# A nanobody against a DUF4160 domain protein

The target was a DUF4160 domain-containing protein from Bacteroidota, and the sequence used may represent only one of its domains.

Target sequence: MPTLFIIFGLRFYFYADEHLPIHIHIENGDGRAKINIDPIKTVYNKGIKPQDIKKAIRIIETYQDEIIEKWNEFHGE

Starting nanobody: QLQLVESGGGLVQAGGSMRLSCAASRNTAEMFVGWHRQAPGKQRELVAKILDILLKYADSVKGRFTISRDNTKNTVYLQMNSLKVEDTAVYYCAAFDMNEEREYWGQGTQVTVSS

Residues are numbered sequentially along each chain, without an antibody numbering scheme. The site on the target combined a strand, L4 to I7, and the adjoining loop residue F8 with a helical surface running from K54 to K70. That surface offered nonpolar and aromatic groups at I59, Y63 and I67, among the charged residues K54, K55, R58, D65, E66 and K70.

All structures and outcomes described here came from computation, and no affinity was measured.

In the starting model, the nanobody's CDR1 placed E30 against target F8, and F32 against target T62 and Y63. In CDR2, L51, D52 and L54 gathered around target I7, while K56 formed a salt bridge with target E66. CDR3 rested F96 and M98 on target R58, and its N99 and E101 made polar contacts that included target K55 and K54, respectively. Each variant was made from the current lead and compared with it, and replacements were carried forward only when predicted binding improved.

## CDR1 and CDR2 between helix and strand

The CDR1 replacement F32I left predicted binding essentially unchanged. Phenylalanine had packed against target T62 and Y63, which the smaller isoleucine only grazed. Elsewhere, binder E30 gained a hydrogen bond to the backbone of target F8 and binder K49 reached target Y63, while binder L51, D52 and L54 each lost a contact. These gains and losses may have cancelled, and the starting design remained the current lead.

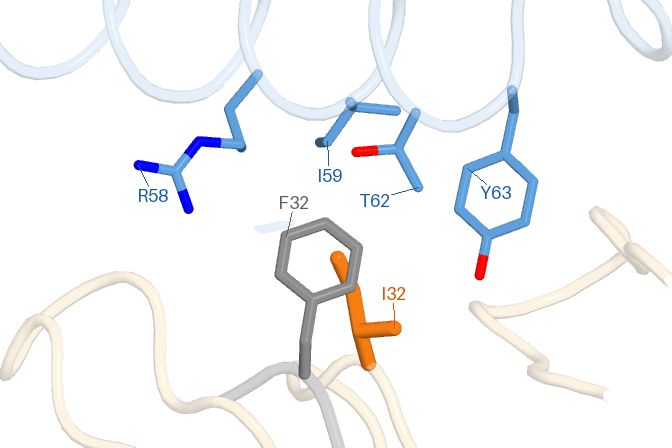
F32I beside target R58, I59, T62 and Y63, with the old side chain in gray, the new one in orange and target residues in blue. Dashes in these pictures mark polar contacts in a single prediction; only those that persist from model to model count as bonds in the text.

With L51Q in CDR2, predicted binding was greatly reduced. Leucine had lain against target I7, F8 and I59, a nonpolar patch joining strand, loop and helix. The variant could not be placed reliably on the target, so its contacts were unknown. Burying an amide there would probably cost its hydrogen bonds to water and offer little in return.

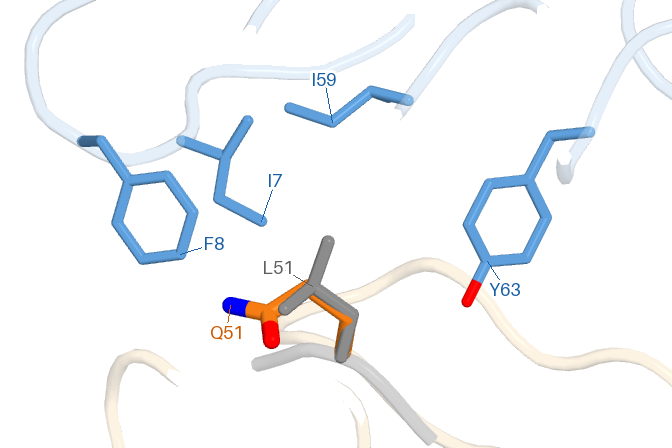
L51Q, with the variant laid onto the earlier design's pose, among target I7, F8, I59 and Y63.

Removing a CDR2 side chain through I53G made no appreciable difference to predicted binding. Isoleucine had only brushed target F5 and I6, and glycine made no lasting contact. In this setting the side chain apparently contributed little, but deleting it brought no advantage and the replacement was not kept.

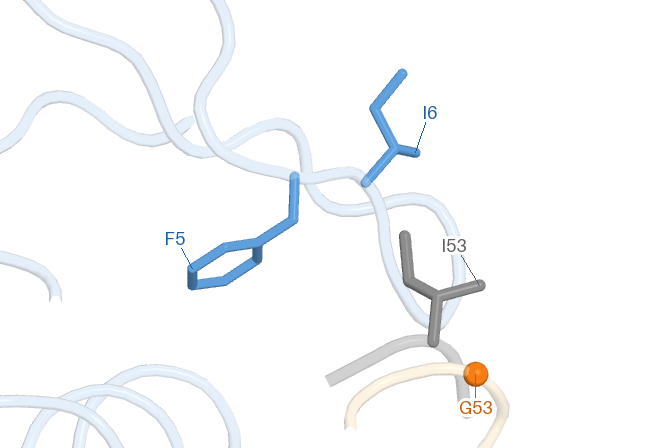
I53G near target F5 and I6.

D52R, at the neighbouring position, improved predicted binding. Aspartate had packed against target I7 alone, whereas arginine lay along both F5 and I7 and formed a hydrogen bond to the backbone of target I6. A long chain ending in hydrogen-bond donors plausibly suited a strand that offered both nonpolar side chains and backbone carbonyls. Among other shifts, binder E30 gained contact with target I7 and a hydrogen bond to the backbone of target F8. This variant became the current lead.

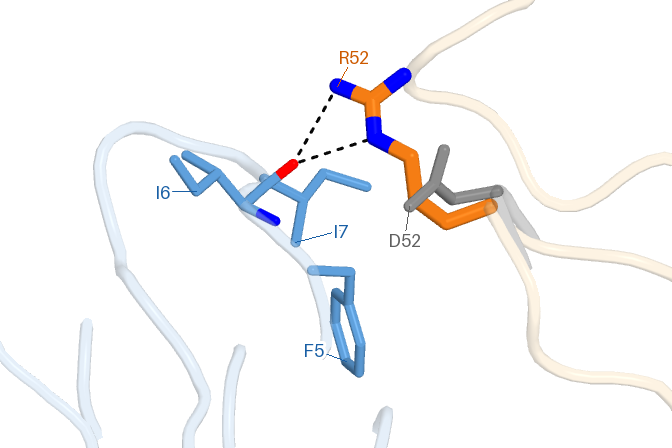
D52R beside target F5, I6 and I7, with the old binder laid onto the new pose.

Predicted binding was sharply reduced when F32L in CDR1 was combined with I50Y in CDR2. In the current lead, binder F32 covered target I59, T62 and Y63, while binder I50 scarcely reached Y63. No dependable model of the new complex emerged. A bulky tyrosine might have disturbed the base of CDR2, but its effect could not be separated from that of the leucine.

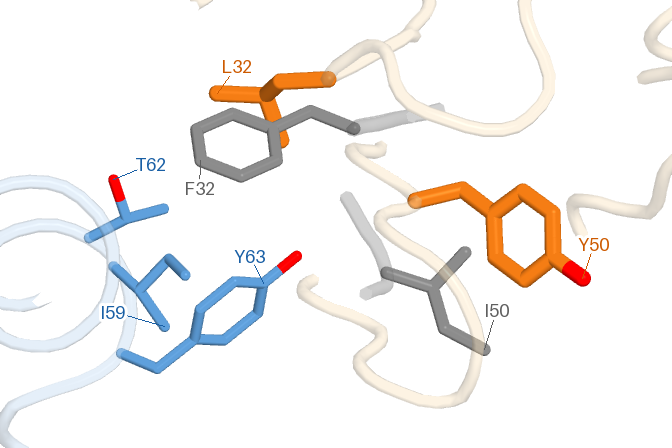
F32L and I50Y with target I59, T62 and Y63.

## CDR2 around target F5 and Y63

The replacement I53N reduced predicted binding. With R52 in place, binder I53 had come to pack against target L4, F5 and K70, and asparagine held none of those contacts. Binder E30 also lost its contact with target I7 and its bond to the F8 backbone. Position 53 seemed to have more to lose than when glycine was tried in the starting design.

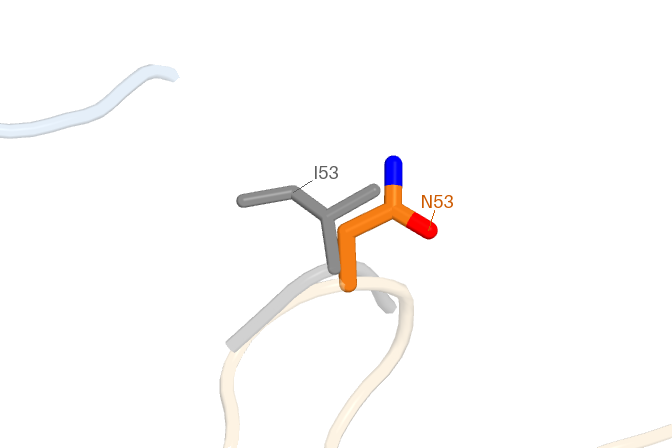
I53N, with the old binder laid onto the new pose and no target residue close enough to be drawn.

For L55T, predicted binding was also reduced. Leucine and threonine both sat at the margin of the interface, making only glancing contact with target Y63 and E66. The contacts did not explain the result, although a β-branched residue might have altered the loop's preferred shape.

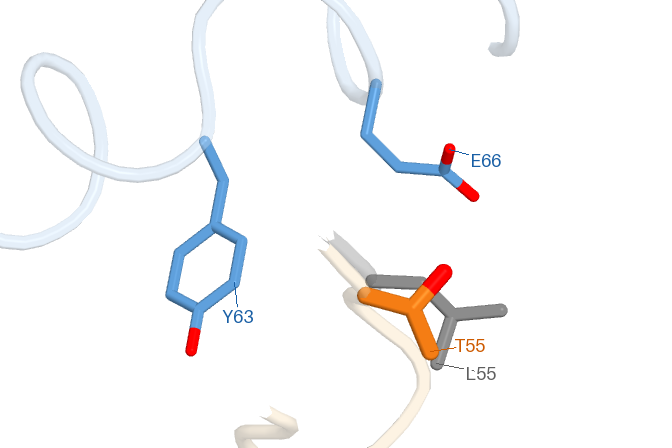
L55T near target Y63 and E66.

Together, K49L and I50F reduced predicted binding. The long lysine side chain had packed against target T62 and Y63, but leucine only skimmed T62. Phenylalanine at binder position 50 stayed as peripheral to target Y63 as isoleucine had been, and binder L51 lost its own contact with that ring. The pair thus added hydrophobicity while leaving Y63 less well covered, a possible reason for the decline.

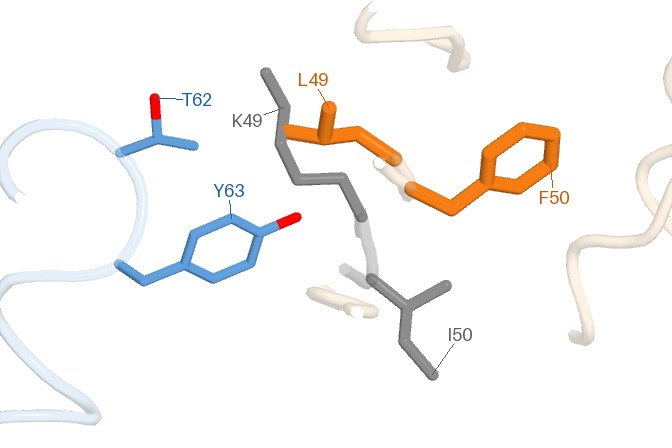
K49L and I50F beside target T62 and Y63.

## The rim at target K54

In CDR3, E101M greatly reduced predicted binding. The glutamate had no persistent target contact in the current lead, whereas methionine packed against target K54, so the local contacts alone did not account for the loss. Removing a negative charge near target K54, K55 and R58 may have weakened a longer-range attraction. Farther away, binder E30 lost its bond to the backbone of target F8, and binder K49 left target Y63.

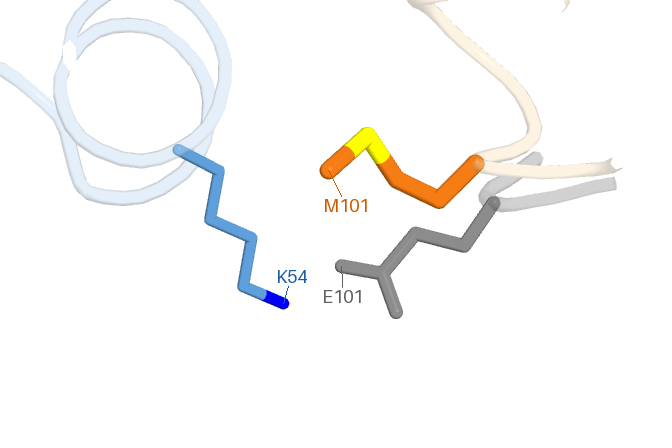
E101M beside target K54, with the old binder laid onto the new pose.

## The nonpolar centre

A variant carrying F32I and R52W showed greatly reduced predicted binding. It replaced both the ring that lay on target I59, T62 and Y63 and the arginine that bonded to the backbone of target I6, and it yielded no trustworthy bound arrangement. Rigid, broad tryptophan may have been unable to follow the strand as arginine did, although this variant alone could not apportion the loss.

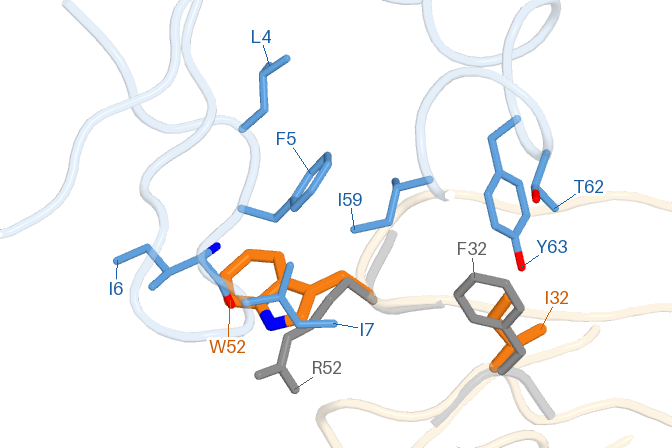
R52W and F32I with target L4 to I7, I59, T62 and Y63.

Pairing F32V with L54I likewise reduced predicted binding by a wide margin. Binder L54 had nestled among target F5, Y63, E66 and I67, while binder F32 covered the adjacent helical surface. The variant's position on the target was too uncertain to interpret. Both new side chains branch close to the backbone, which could have changed their reach and fit, but neither was tested alone.

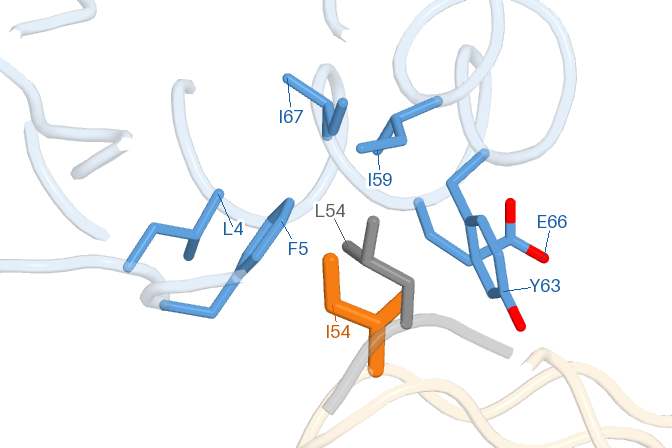
L54I among target L4, F5, I59, Y63, E66 and I67.

Predicted binding was strongly reduced by K49S in CDR2 together with M98W in CDR3. Serine formed a hydrogen bond to target Y63 but gave up lysine's packing on T62 and Y63. Tryptophan kept methionine's contacts with target F8 and R58 and exchanged K55 for I59. Lost packing at one position or excess bulk at the other could have outweighed the new bond.

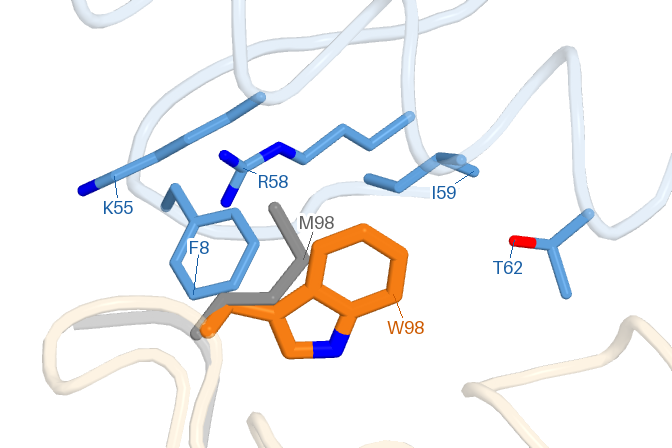
M98W with target F8, K55, R58, I59 and T62.

At the same positions, K49I and M98L reduced predicted binding. Isoleucine retained contact with target T62 but not Y63, while leucine preserved methionine's contacts with target F8, K55 and R58. Binder R52 also slipped off target F5, and binder E30 lost its bond to the F8 backbone. The contacts cast more suspicion on position 49, without establishing it as the cause.

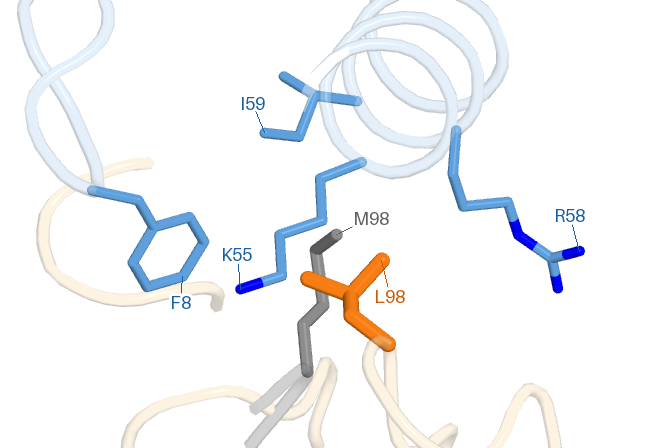
M98L beside target F8, K55, R58 and I59.

F32I on its own, now in the presence of R52, improved predicted binding. Phenylalanine's packing on target I59, T62 and Y63 gave way to a light touch on Y63, while binder E101 gained a salt bridge with target K54. The smaller residue may have let the nanobody settle differently, since the local contacts offered no explanation. The result also implicated R52W, alone or in combination, in the earlier loss with F32I and R52W. The current lead now carried F32I and D52R.

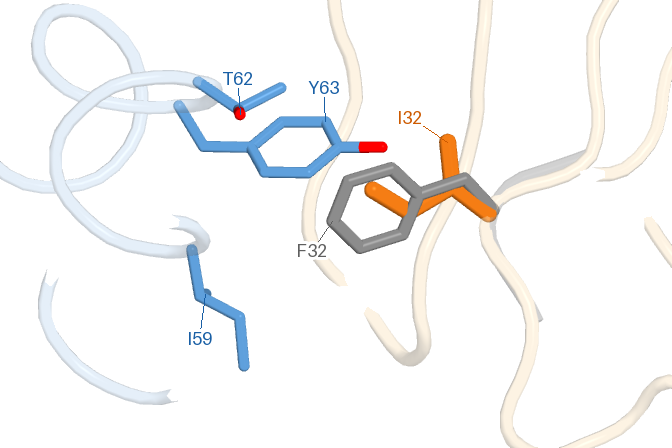
F32I beside target I59, T62 and Y63.

## The flanks, from target K54 to K70

Applied to this lead, E101M reduced predicted binding. Here glutamate had formed a salt bridge with target K54, which methionine replaced with packing alone. Binder K49 also left target Y63 and came near the like charge of target R58. Methionine had now fared worse in two backgrounds, suggesting that this basic rim favoured a negative charge whether or not a steady salt bridge was modelled.

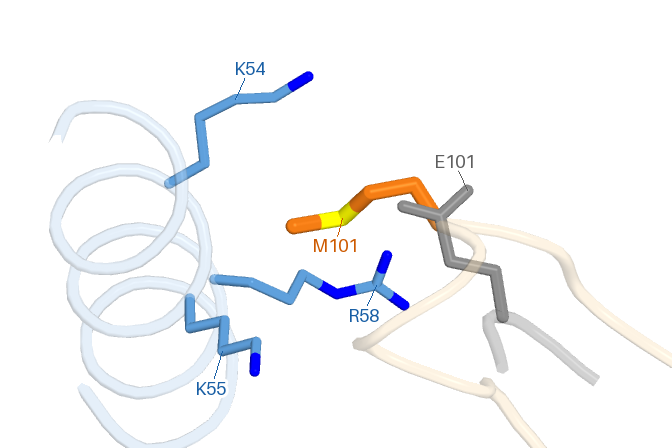
E101M near target K54, K55 and R58.

When I53N and M98L were introduced together, predicted binding was improved. Asparagine traded isoleucine's packing for a hydrogen bond to the backbone of target L4, and its own backbone bonded to target K70. Leucine kept contact with target F8, R58 and I59 while releasing K55, and binder K56 gained a salt bridge with target E66.

Each replacement had previously appeared in a variant with reduced predicted binding, and asparagine had then found no steady partner. Its new bonds suggested that the surrounding sequence mattered, but neither replacement could be given sole credit. Both were carried into the current lead.

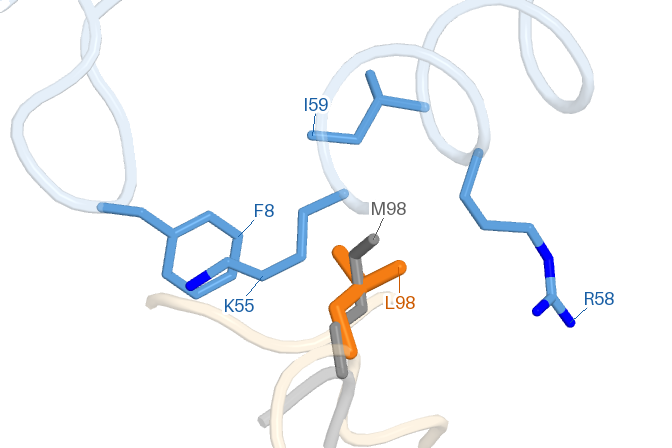
M98L with target F8, K55, R58 and I59.

The combination of E30D in CDR1 and K56E in CDR2 greatly reduced predicted binding. The shorter aspartate still packed against target I7 and F8 but no longer bonded to the F8 backbone. Reversing the charge at binder position 56 removed the salt bridge with target E66 and placed a carboxylate near target D65. Binder N53 also lost its bond to target K70. Lost polar contacts and charge repulsion were both plausible contributors.

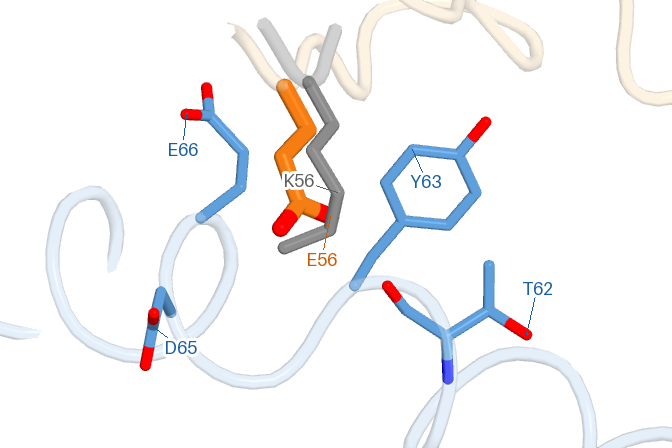
K56E beside target T62, Y63, D65 and E66.

## The strand and its neighbouring helical surface

With R52L, predicted binding was reduced. Leucine maintained the packing against target F5 and I7, but its side chain could not form the hydrogen bond to the backbone of target I6. No other contact changed, which supported the inference that arginine's polar tip contributed something beyond nonpolar coverage.

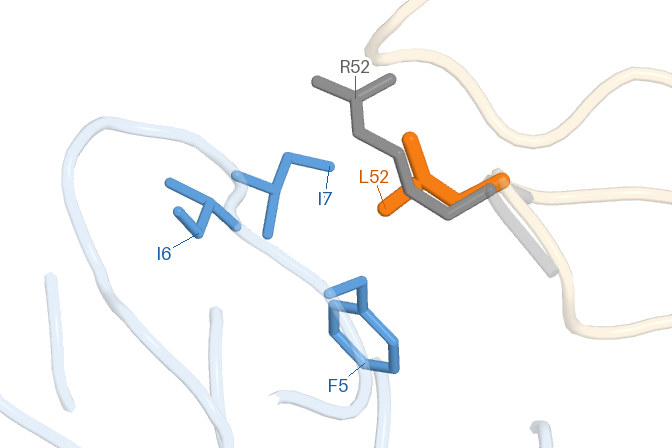
R52L along target F5, I6 and I7.

Introducing K49Y and L54F into CDR2 severely reduced predicted binding. Binder K49 had rested on target T62 and Y63, and binder L54 had fitted among target F5, Y63, I67 and K70. The variant had no reliably modelled placement. Two added rings may have crowded the region around target Y63, although either replacement could have been responsible.

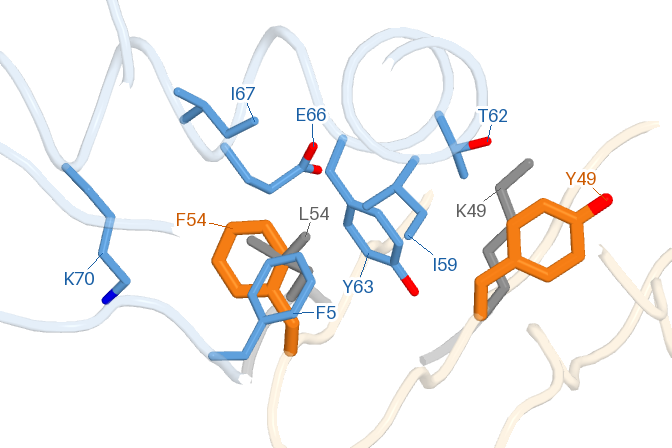
L54F and K49Y with target F5, I59, T62, Y63, E66, I67 and K70.

## The interface as a whole

The best design carried F32I, D52R, I53N and M98L. Its predicted binding was greatly improved over that of the starting nanobody, and its interface was modelled with confidence.

Final nanobody: QLQLVESGGGLVQAGGSMRLSCAASRNTAEMIVGWHRQAPGKQRELVAKILRNLLKYADSVKGRFTISRDNTKNTVYLQMNSLKVEDTAVYYCAAFDLNEEREYWGQGTQVTVSS

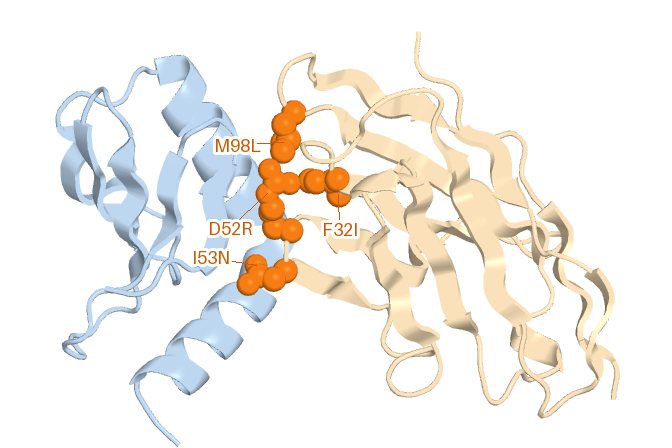
The final complex, with the target in pale blue, the binder in pale orange and the side chains that differ from the start as orange spheres.

At the centre of the site, the predictions favoured nonpolar side chains of moderate size. Binder L51 lay against target I7, I59 and Y63, binder L54 against target F5, Y63 and I67, and binder L98 against target F8, R58 and I59, with binder F96 also covering R58. Target T62 and Y63 were met by binder K49 and, in the final model, I32, which was preferred to phenylalanine only once R52 was present.

Along the strand and adjoining loop, they favoured side chains able to hydrogen-bond to the target backbone: binder E30 to target F8, binder R52 to target I6 and, in the company of I32 and L98, binder N53 to target L4. At the flanks they favoured complementary charges, with binder K56 facing target E66 and binder E101 facing target K54.

The predictions argued against a polar amide at binder position 51, a purely nonpolar side chain at 52, threonine at 55 and methionine in place of the acid at 101. Paired replacements gave less specific warnings against replacing K49, shortening E30, placing an acid at 56, using valine or leucine at 32 or isoleucine at 54, and adding aromatic bulk at 50, 52, 54 or 98. Overall, the favoured binder had a closely fitted aliphatic centre, hydrogen bonds along the target's strand and an opposite charge at each flank.